User: A lone glutamate sits among the strand residues of a site on UPF0235 protein DD624_06065, from an Alphaproteobacteria bacterium.

The target sequence is: MSLSNPCKFFAAADGGVKLFVRLSPKAKREGVEGVYTDPDGSERLKIAVNAPPVDGKANEALIKMLAKQLKTAKSSITLIAGATDRAKTLLIEGDVETIVKKLEELP

The starting 68-residue minibinder is: SEQQLYDYIFYEIYEPYRRLIRNFAKILAKSGKYSKKQVEEIKDYLLGLAKKVSKALAKEIAKAIVSQ

The two are predicted to dock like this:
């Protein structure tokens, strides 16, 4: 009997992967800062961007950085939840196993 | 909130477009008439259009619901 069901900071989706992020805008250094874990065990990838949280600039910076990290087009990454929240969900189009391997290397 | 309603509506509209576009790209790839690069460019273009349409519809639907 399994004793754990940890939520990873990503989940498989039809034709891609959902990525769960906690964004830190106005950061001195951009990048992946590790994994943020909620009290219920849910995980989000903690990411810092230099851009301010105004007019979608932080969201645009996030997508641009992820596209570079994943070596994919920006059009393959879509913010599907949390436009005005630090807790965001992005959809990444493509081969699930390939994307998952890359995401597991970021923390 | 209106943002949470917008997010839900956007995803519900965009998902069917994603499926249609992926299936169309498979048909193009099987046809032998397009290179891998051409198929990816067509897919990226269509996904961009689908995002624009889905955002516009979600915005109007969310506004209409909230204004009631």
């Amino acid at each position: 009997m399994s004793l754990s069901n940890p939520c990873k900071f990503f989940a498989a989706a039809d034709g891609g992967v959902k990525l769960f992020v906690r964004l830190s805008p106005k950061a001195k250094r951009e990048g992946v800062e590790g994994v943020y874990t909620d009290p219920d065990g849910s995980e989000r990838l903690k990411i810092a961007v230099n851009a301010p949280p105004v007019d979608g600039k932080a969201n645009e910076a996030l997508i641009k950085m992820l596209a570079k990290q994943l070596k994919t087009a920006k059009s393959s990454i879509t913010l599907i939840a949390g436009a005005t929240d630090r807790a965001k969900t992005l959809l990444i189009e493509g081969d699930v196993e390939t994307i998952v391997k890359k995401l597991e290397e970021l923390p | 909130s209106e943002q949470q309603l917008y997010d839900y509506i956007f995803y519900e509209i965009y998902e069917p477009y994603r499926r249609l576009i992926r299936n169309f790209a498979k048909i193009l790839a099987k046809s032998g008439k397009y290179s891998k690069k051409q198929v990816e460019e067509i897919k990226d273009y269509l996904l961009g259009l689908a995002k624009k349409v889905s955002k516009a519809l979600a915005k109007e639907i969310a506004k209409a619901i909230v204004s009631q």

How do they meet?

Advisor: That glutamate, target E93, forms a salt bridge with R18 on the binder's first helix. Along that helix, F10, Y11 and Y14 cover target T78 and I80, while R22 pairs with target D14. On the second helix, L47 rests against E93, and K51 hydrogen-bonds to target T78 and the backbone of S75 and I77. All structures and binding effects here are computed, with no experimental test.

User: What does G48N do in the binder's second helix?

Advisor: The variant is predicted to bind more tightly and becomes the running best. Glycine has no steady target contact, whereas asparagine grazes target S75. Binder R18 and R22 lose some loop contacts, so the interface hardly explains the gain. Replacing flexible glycine may steady the helix.

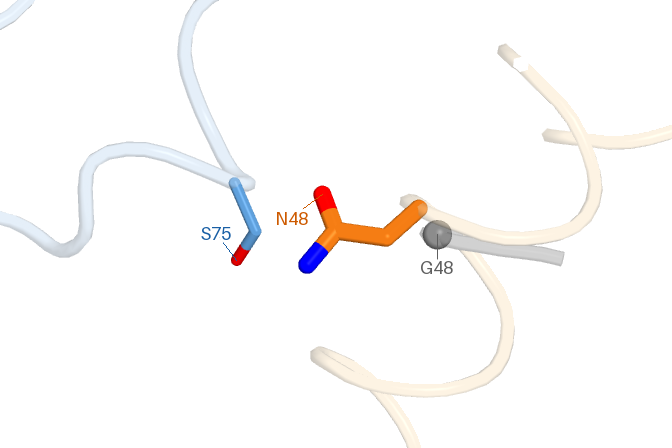
G48N beside target S75, with the old side chain gray, the new one orange and target residues blue. The close-ups each come from a single predicted structure, whose polar contacts are dashed; the description keeps to bonds found in a majority of the models.

User: And I61L, farther along that helix?

Advisor: Predicted binding is essentially unchanged, so the running best keeps I61. Neither of these similar hydrophobic side chains makes lasting contact with the target.

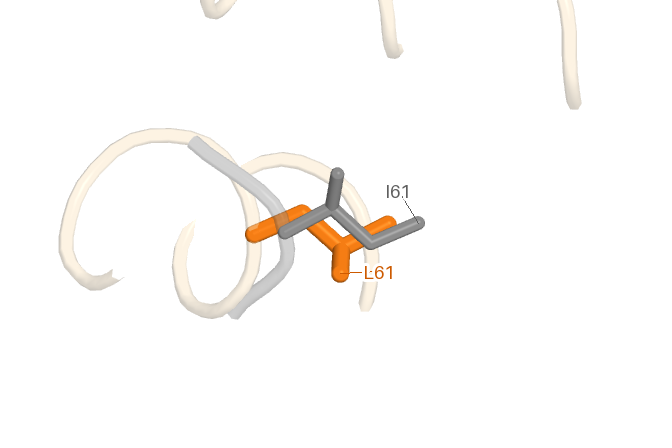
I61L, with no target residue near enough to draw.

User: What about F10M with K51R, one on each helix?

Advisor: The predicted effect is strongly negative. The F10 ring lies against target T78 and I80, and K51 supplies hydrogen bonds nearby, but the variant cannot be placed reliably on the target. Its new contacts are unknown, and neither substitution can be blamed alone.

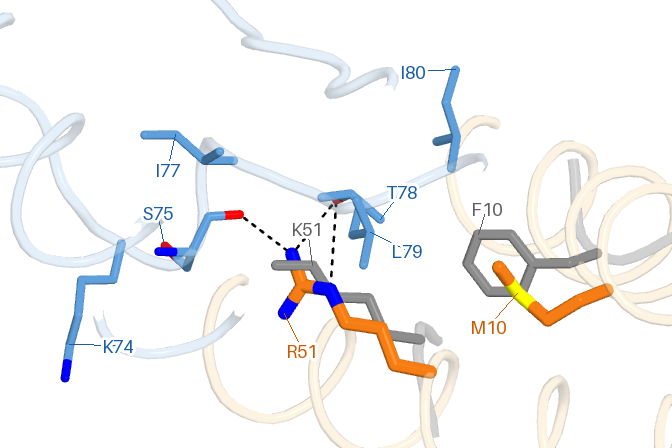
F10M and K51R near target S75, I77, T78 and I80.

User: Back at binder position 48, how does N48K fare?

Advisor: It is predicted to bind more weakly, so N48 stays. Lysine leans more fully on target S75 than asparagine does, and binder R22 and L47 gain packing, but binder Y14 loses a hydrogen bond to target T78. That loss may outweigh the added contact.

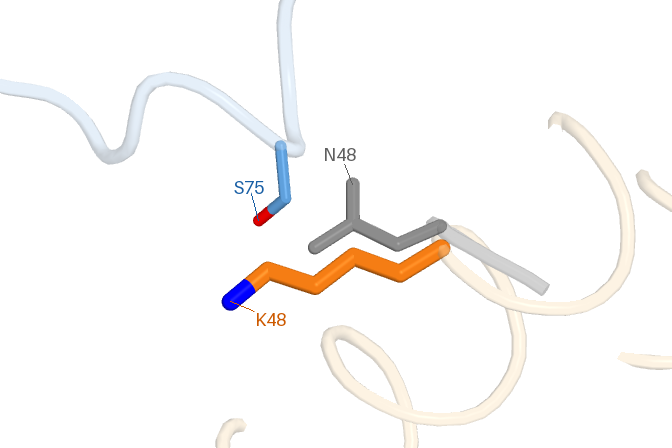
N48K next to target S75.

User: What happens with Q3H and R22N in the first helix?

Advisor: Together they have a negative predicted effect. Binder position 3 only skims the target around T84, before and after. At position 22, the salt bridge to target D14 gives way to a faint touch on E93. Losing the charge pair is a plausible cause, though this variant doesn't isolate it.

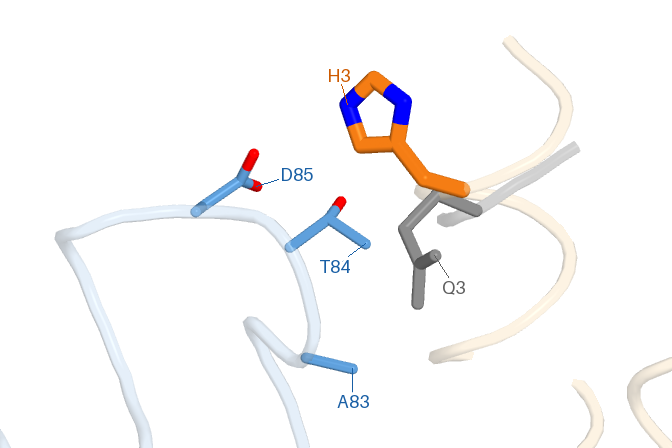
Q3H near target A83, T84 and D85.

User: Suppose the neighboring aromatics trade places, as F10Y and Y11F?

Advisor: This variant is predicted to bind much more weakly. Binder Y10 still covers target T78 and I80, while F11 keeps I80 but loses target K18. Binder R22 gains a hydrogen bond to the target's D14 backbone. Removing one ring's hydroxyl may cost useful contact, or adding the other's may put a polar group somewhere unsuitable.

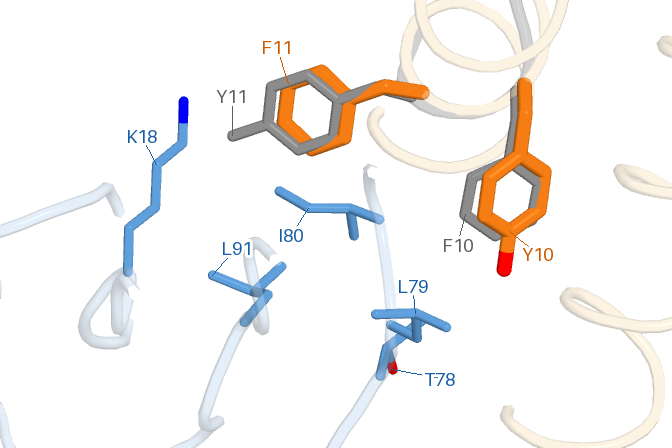
F10Y and Y11F with target K18, T78 and I80.

User: How about R19L, in the first helix, with K51R?

Advisor: The predicted effect is negative. Binder L19 still touches target D14 but cannot form arginine's salt bridge. Binder R51 keeps hydrogen bonds to target S75 and T78 but loses the one to the I77 backbone, perhaps because its broad tip fits less well than lysine's. Either substitution could be responsible.

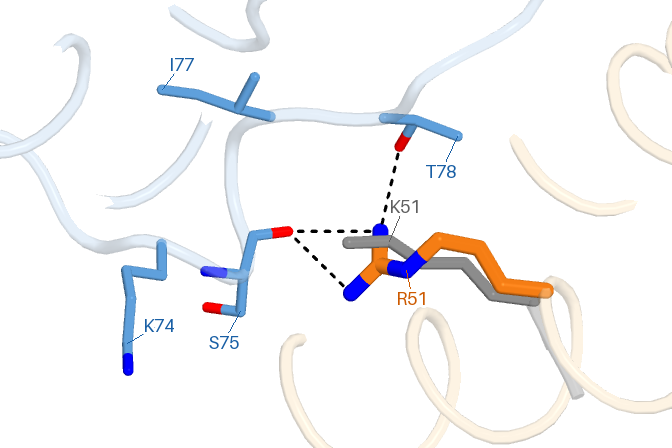
K51R beside target S75, I77 and T78.

User: What do E15L and P16G do midway along the first helix?

Advisor: The pair is predicted to bind far more weakly. Binder E15 sits near the like-charged target D14, and P16 has no steady contact. Removing repulsion sounds helpful, but the variant has no dependable modeled arrangement, so contacts cannot explain the result. Glycine might loosen the helix.

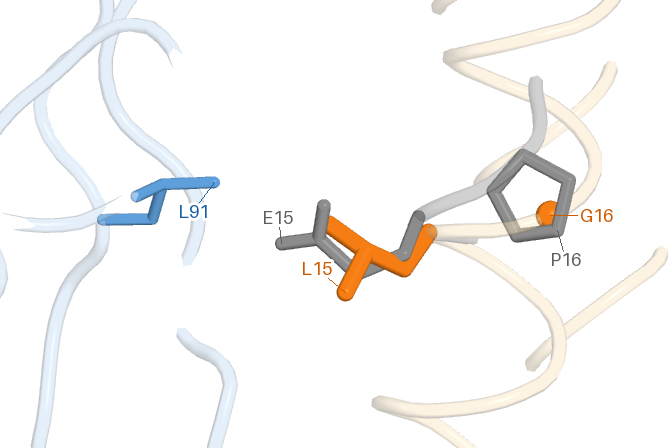
E15L and P16G with target L91.

User: And L47R with V53I, both in the second helix?

Advisor: This variant is predicted to bind much more tightly, and both substitutions join N48 in the running best. Where L47 only brushes target S75 and E93, arginine lies against S75, S76 and E93 and forms a salt bridge with the glutamate. Binder Y14 shifts its hydrogen bond and packing from target T78 to E93, and binder F10 leaves target I80. Position 53 stays off the interface. A long cation plausibly suits this polar patch better than leucine, though V53I may contribute.

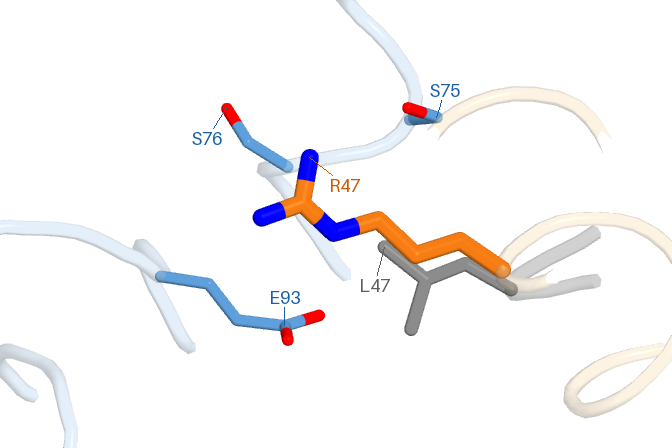
L47R with target S75, S76 and E93.

User: What does D7M do near the binder's N terminus?

Advisor: Its predicted effect is negative. Aspartate rests against target I80 and A81, and methionine keeps both while adding L79. The contacts don't explain the decline, but extra hydrophobic reach is evidently no guarantee of improvement.

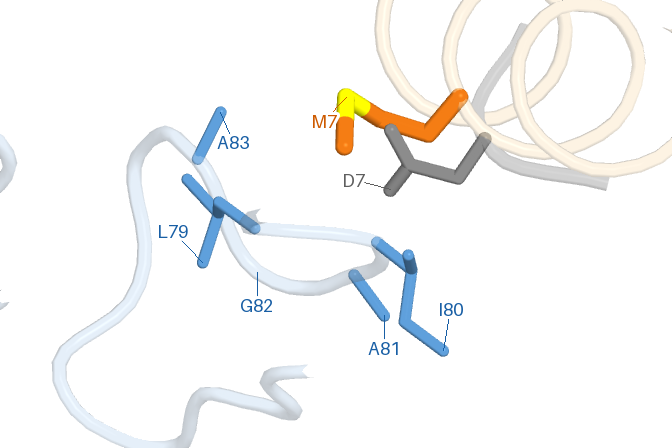
D7M alongside target L79, I80 and A81.

User: How does K51L fare?

Advisor: It is predicted to bind much more weakly. Lysine hydrogen-bonds to target T78 and the S75 backbone, whereas leucine has no side-chain donor and scarcely reaches T78. Binder Y14 also loses target E93, despite new polar contacts from binder R18 and R47. This stretch of target seems to need lysine's hydrogen bonds.

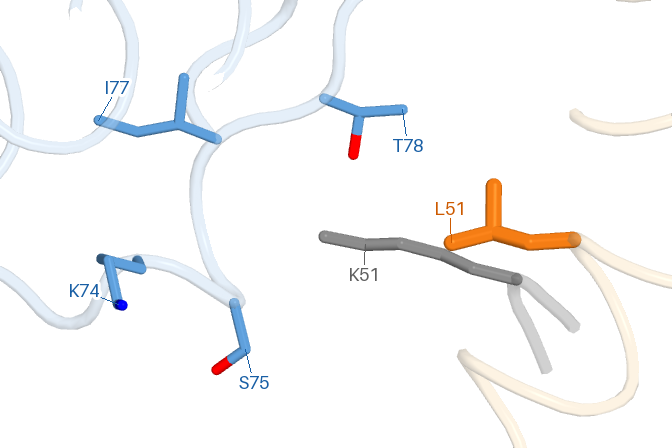
K51L near target S75, I77 and T78.

User: What if D44R reverses a charge on the second helix?

Advisor: The variant is predicted to bind more weakly. Aspartate hydrogen-bonds to target S75, while arginine merely lies against it. The serine probably favors a short hydrogen-bond acceptor here.

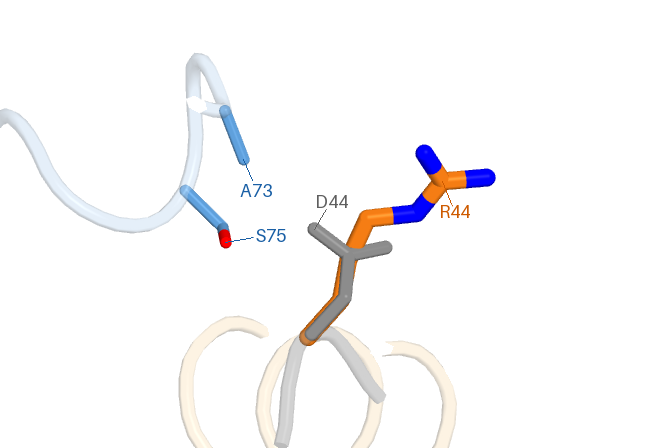
D44R beside target A73 and S75.

User: And the opposite reversal, R22D, on the first helix?

Advisor: The predicted effect is negative. The salt bridge to target D14 disappears, and the new carboxylate sits near target E93, where repulsion is likely. Binder R18 picks up a bridge to D14 but leaves target L91, apparently too little compensation.

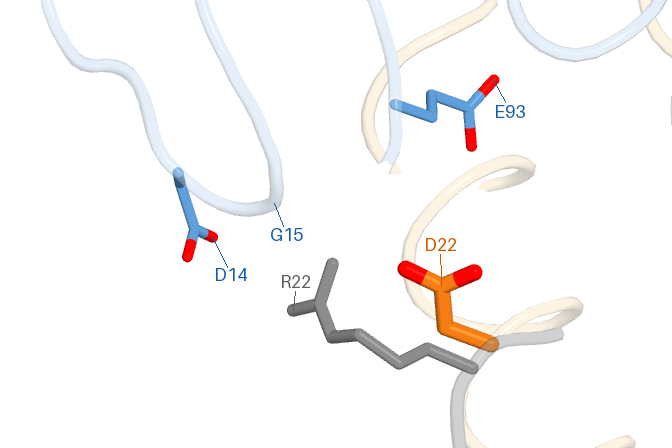
R22D with target D14, G15 and E93.

User: What about Y6F and E60A, one on each helix?

Advisor: The predicted effect is neutral, and the running best stands. Neither position engages the target steadily, before or after, which may explain the tolerance.

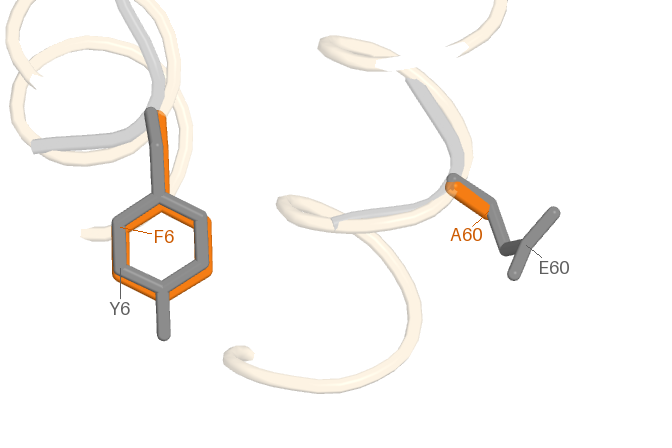
Y6F and E60A, with no target residue close enough to show.

User: How does R18N combine with K51L?

Advisor: This variant is predicted to bind far more weakly. Binder R18 spans target L91 and E93 and hydrogen-bonds to the D14 backbone, while binder K51 holds target S75 and T78. No trustworthy placement emerges for their replacements. Since K51L alone is very costly, the share due to R18N is unknown.

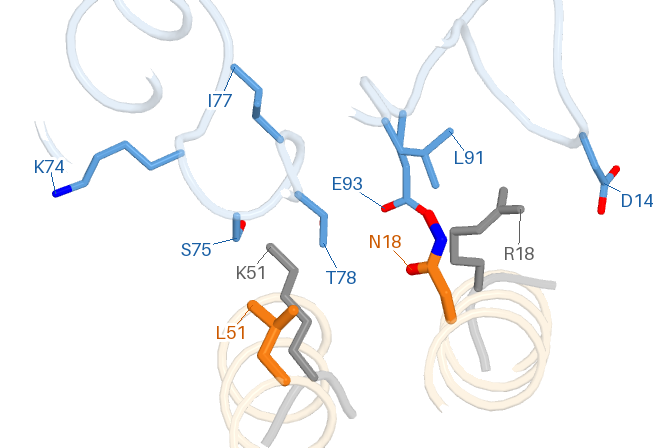
R18N and K51L with target D14, S75, T78, L91 and E93.

User: What does R47K do?

Advisor: The predicted effect is strongly negative. Lysine keeps the salt bridge to target E93 and the contact with S75, and trades packing against S76 for a hydrogen bond. Binder Y14 loses its packing against E93. Charge alone thus seems insufficient: arginine's flat guanidinium may fill this patch better and help position the tyrosine.

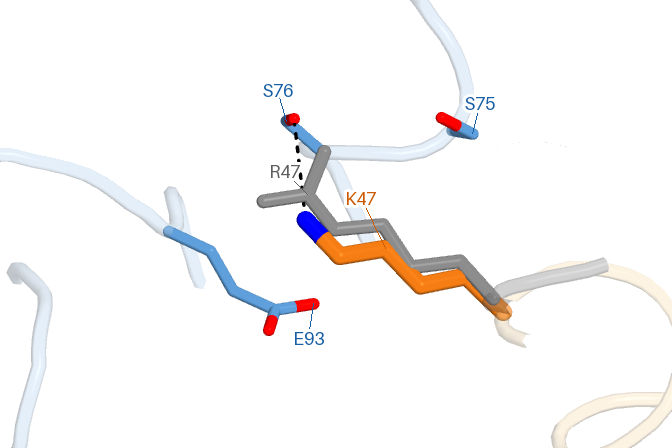
R47K beside target S75, S76 and E93.

User: And F10L with R47S?

Advisor: The variant is predicted to bind much more weakly. Binder S47 loses target S76 and the E93 salt bridge, only grazing S75. Binder L10 gives up target T78 for glancing contact with L79 and I80, and binder Y14 moves its packing from E93 to T78. Both replacements may be too small, though their effects aren't separated.

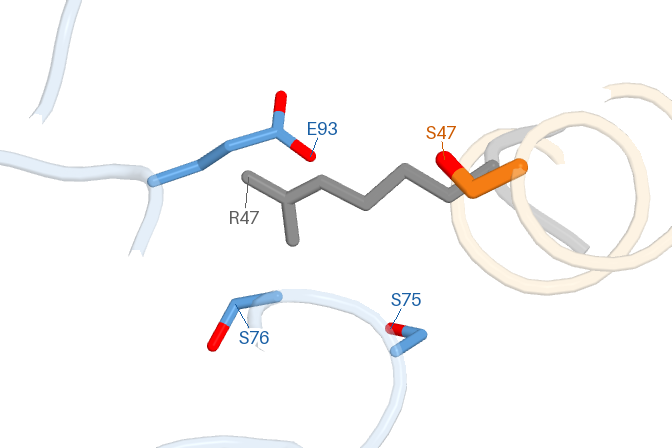
R47S near target S75, S76 and E93.

User: What happens with D7S and R18K in the first helix?

Advisor: Their predicted effect is strongly negative. Serine only skims target I80, A81 and G82, where aspartate sits snugly against the first two. Binder K18 keeps the hydrogen bond to the target's D14 backbone and contact with E93, but loses L91. Reduced packing at either position could account for the drop.

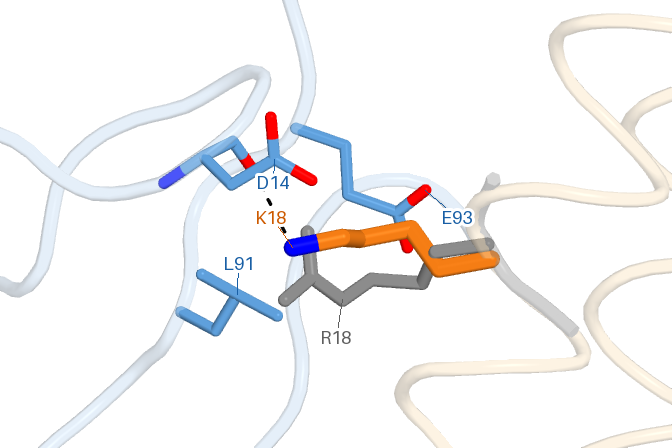
R18K with target D14, L91 and E93.

User: Which design comes out best overall?

Advisor: The variant carrying G48N, L47R and V53I. It is predicted to bind much more tightly than the start, with a confidently modeled interface.

Its sequence is: SEQQLYDYIFYEIYEPYRRLIRNFAKILAKSGKYSKKQVEEIKDYLRNLAKKISKALAKEIAKAIVSQ

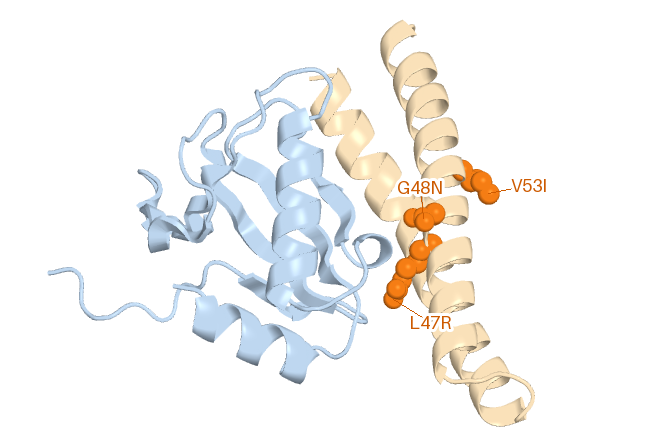
The final complex, with the target pale blue, the binder pale orange and the side chains from G48N, L47R and V53I as orange spheres.

User: So what does this target want from a binder?

Advisor: The predictions favor surrounding target E93 with binder R47, Y14 and R18, with arginine specifically at 47. They favor lysine at binder 51 to hydrogen-bond with target S75 and T78, aspartate at 44 and asparagine at 48 near S75, and arginines at 19 and 22 facing target D14. Binder D7, F10 and Y11 cover the target strand from T78 to A81. Support for binder positions 10, 11, 18 and 19 comes from paired substitutions, and for Y14 from contacts alone.

The predictions argue against leucine at binder 51, methionine at 7, lysine at 47 or 48, and charge reversals at 22 or 44. Keeping a charge or adding contact is not enough by itself: the favored side chains appear to match this surface in both shape and hydrogen bonding.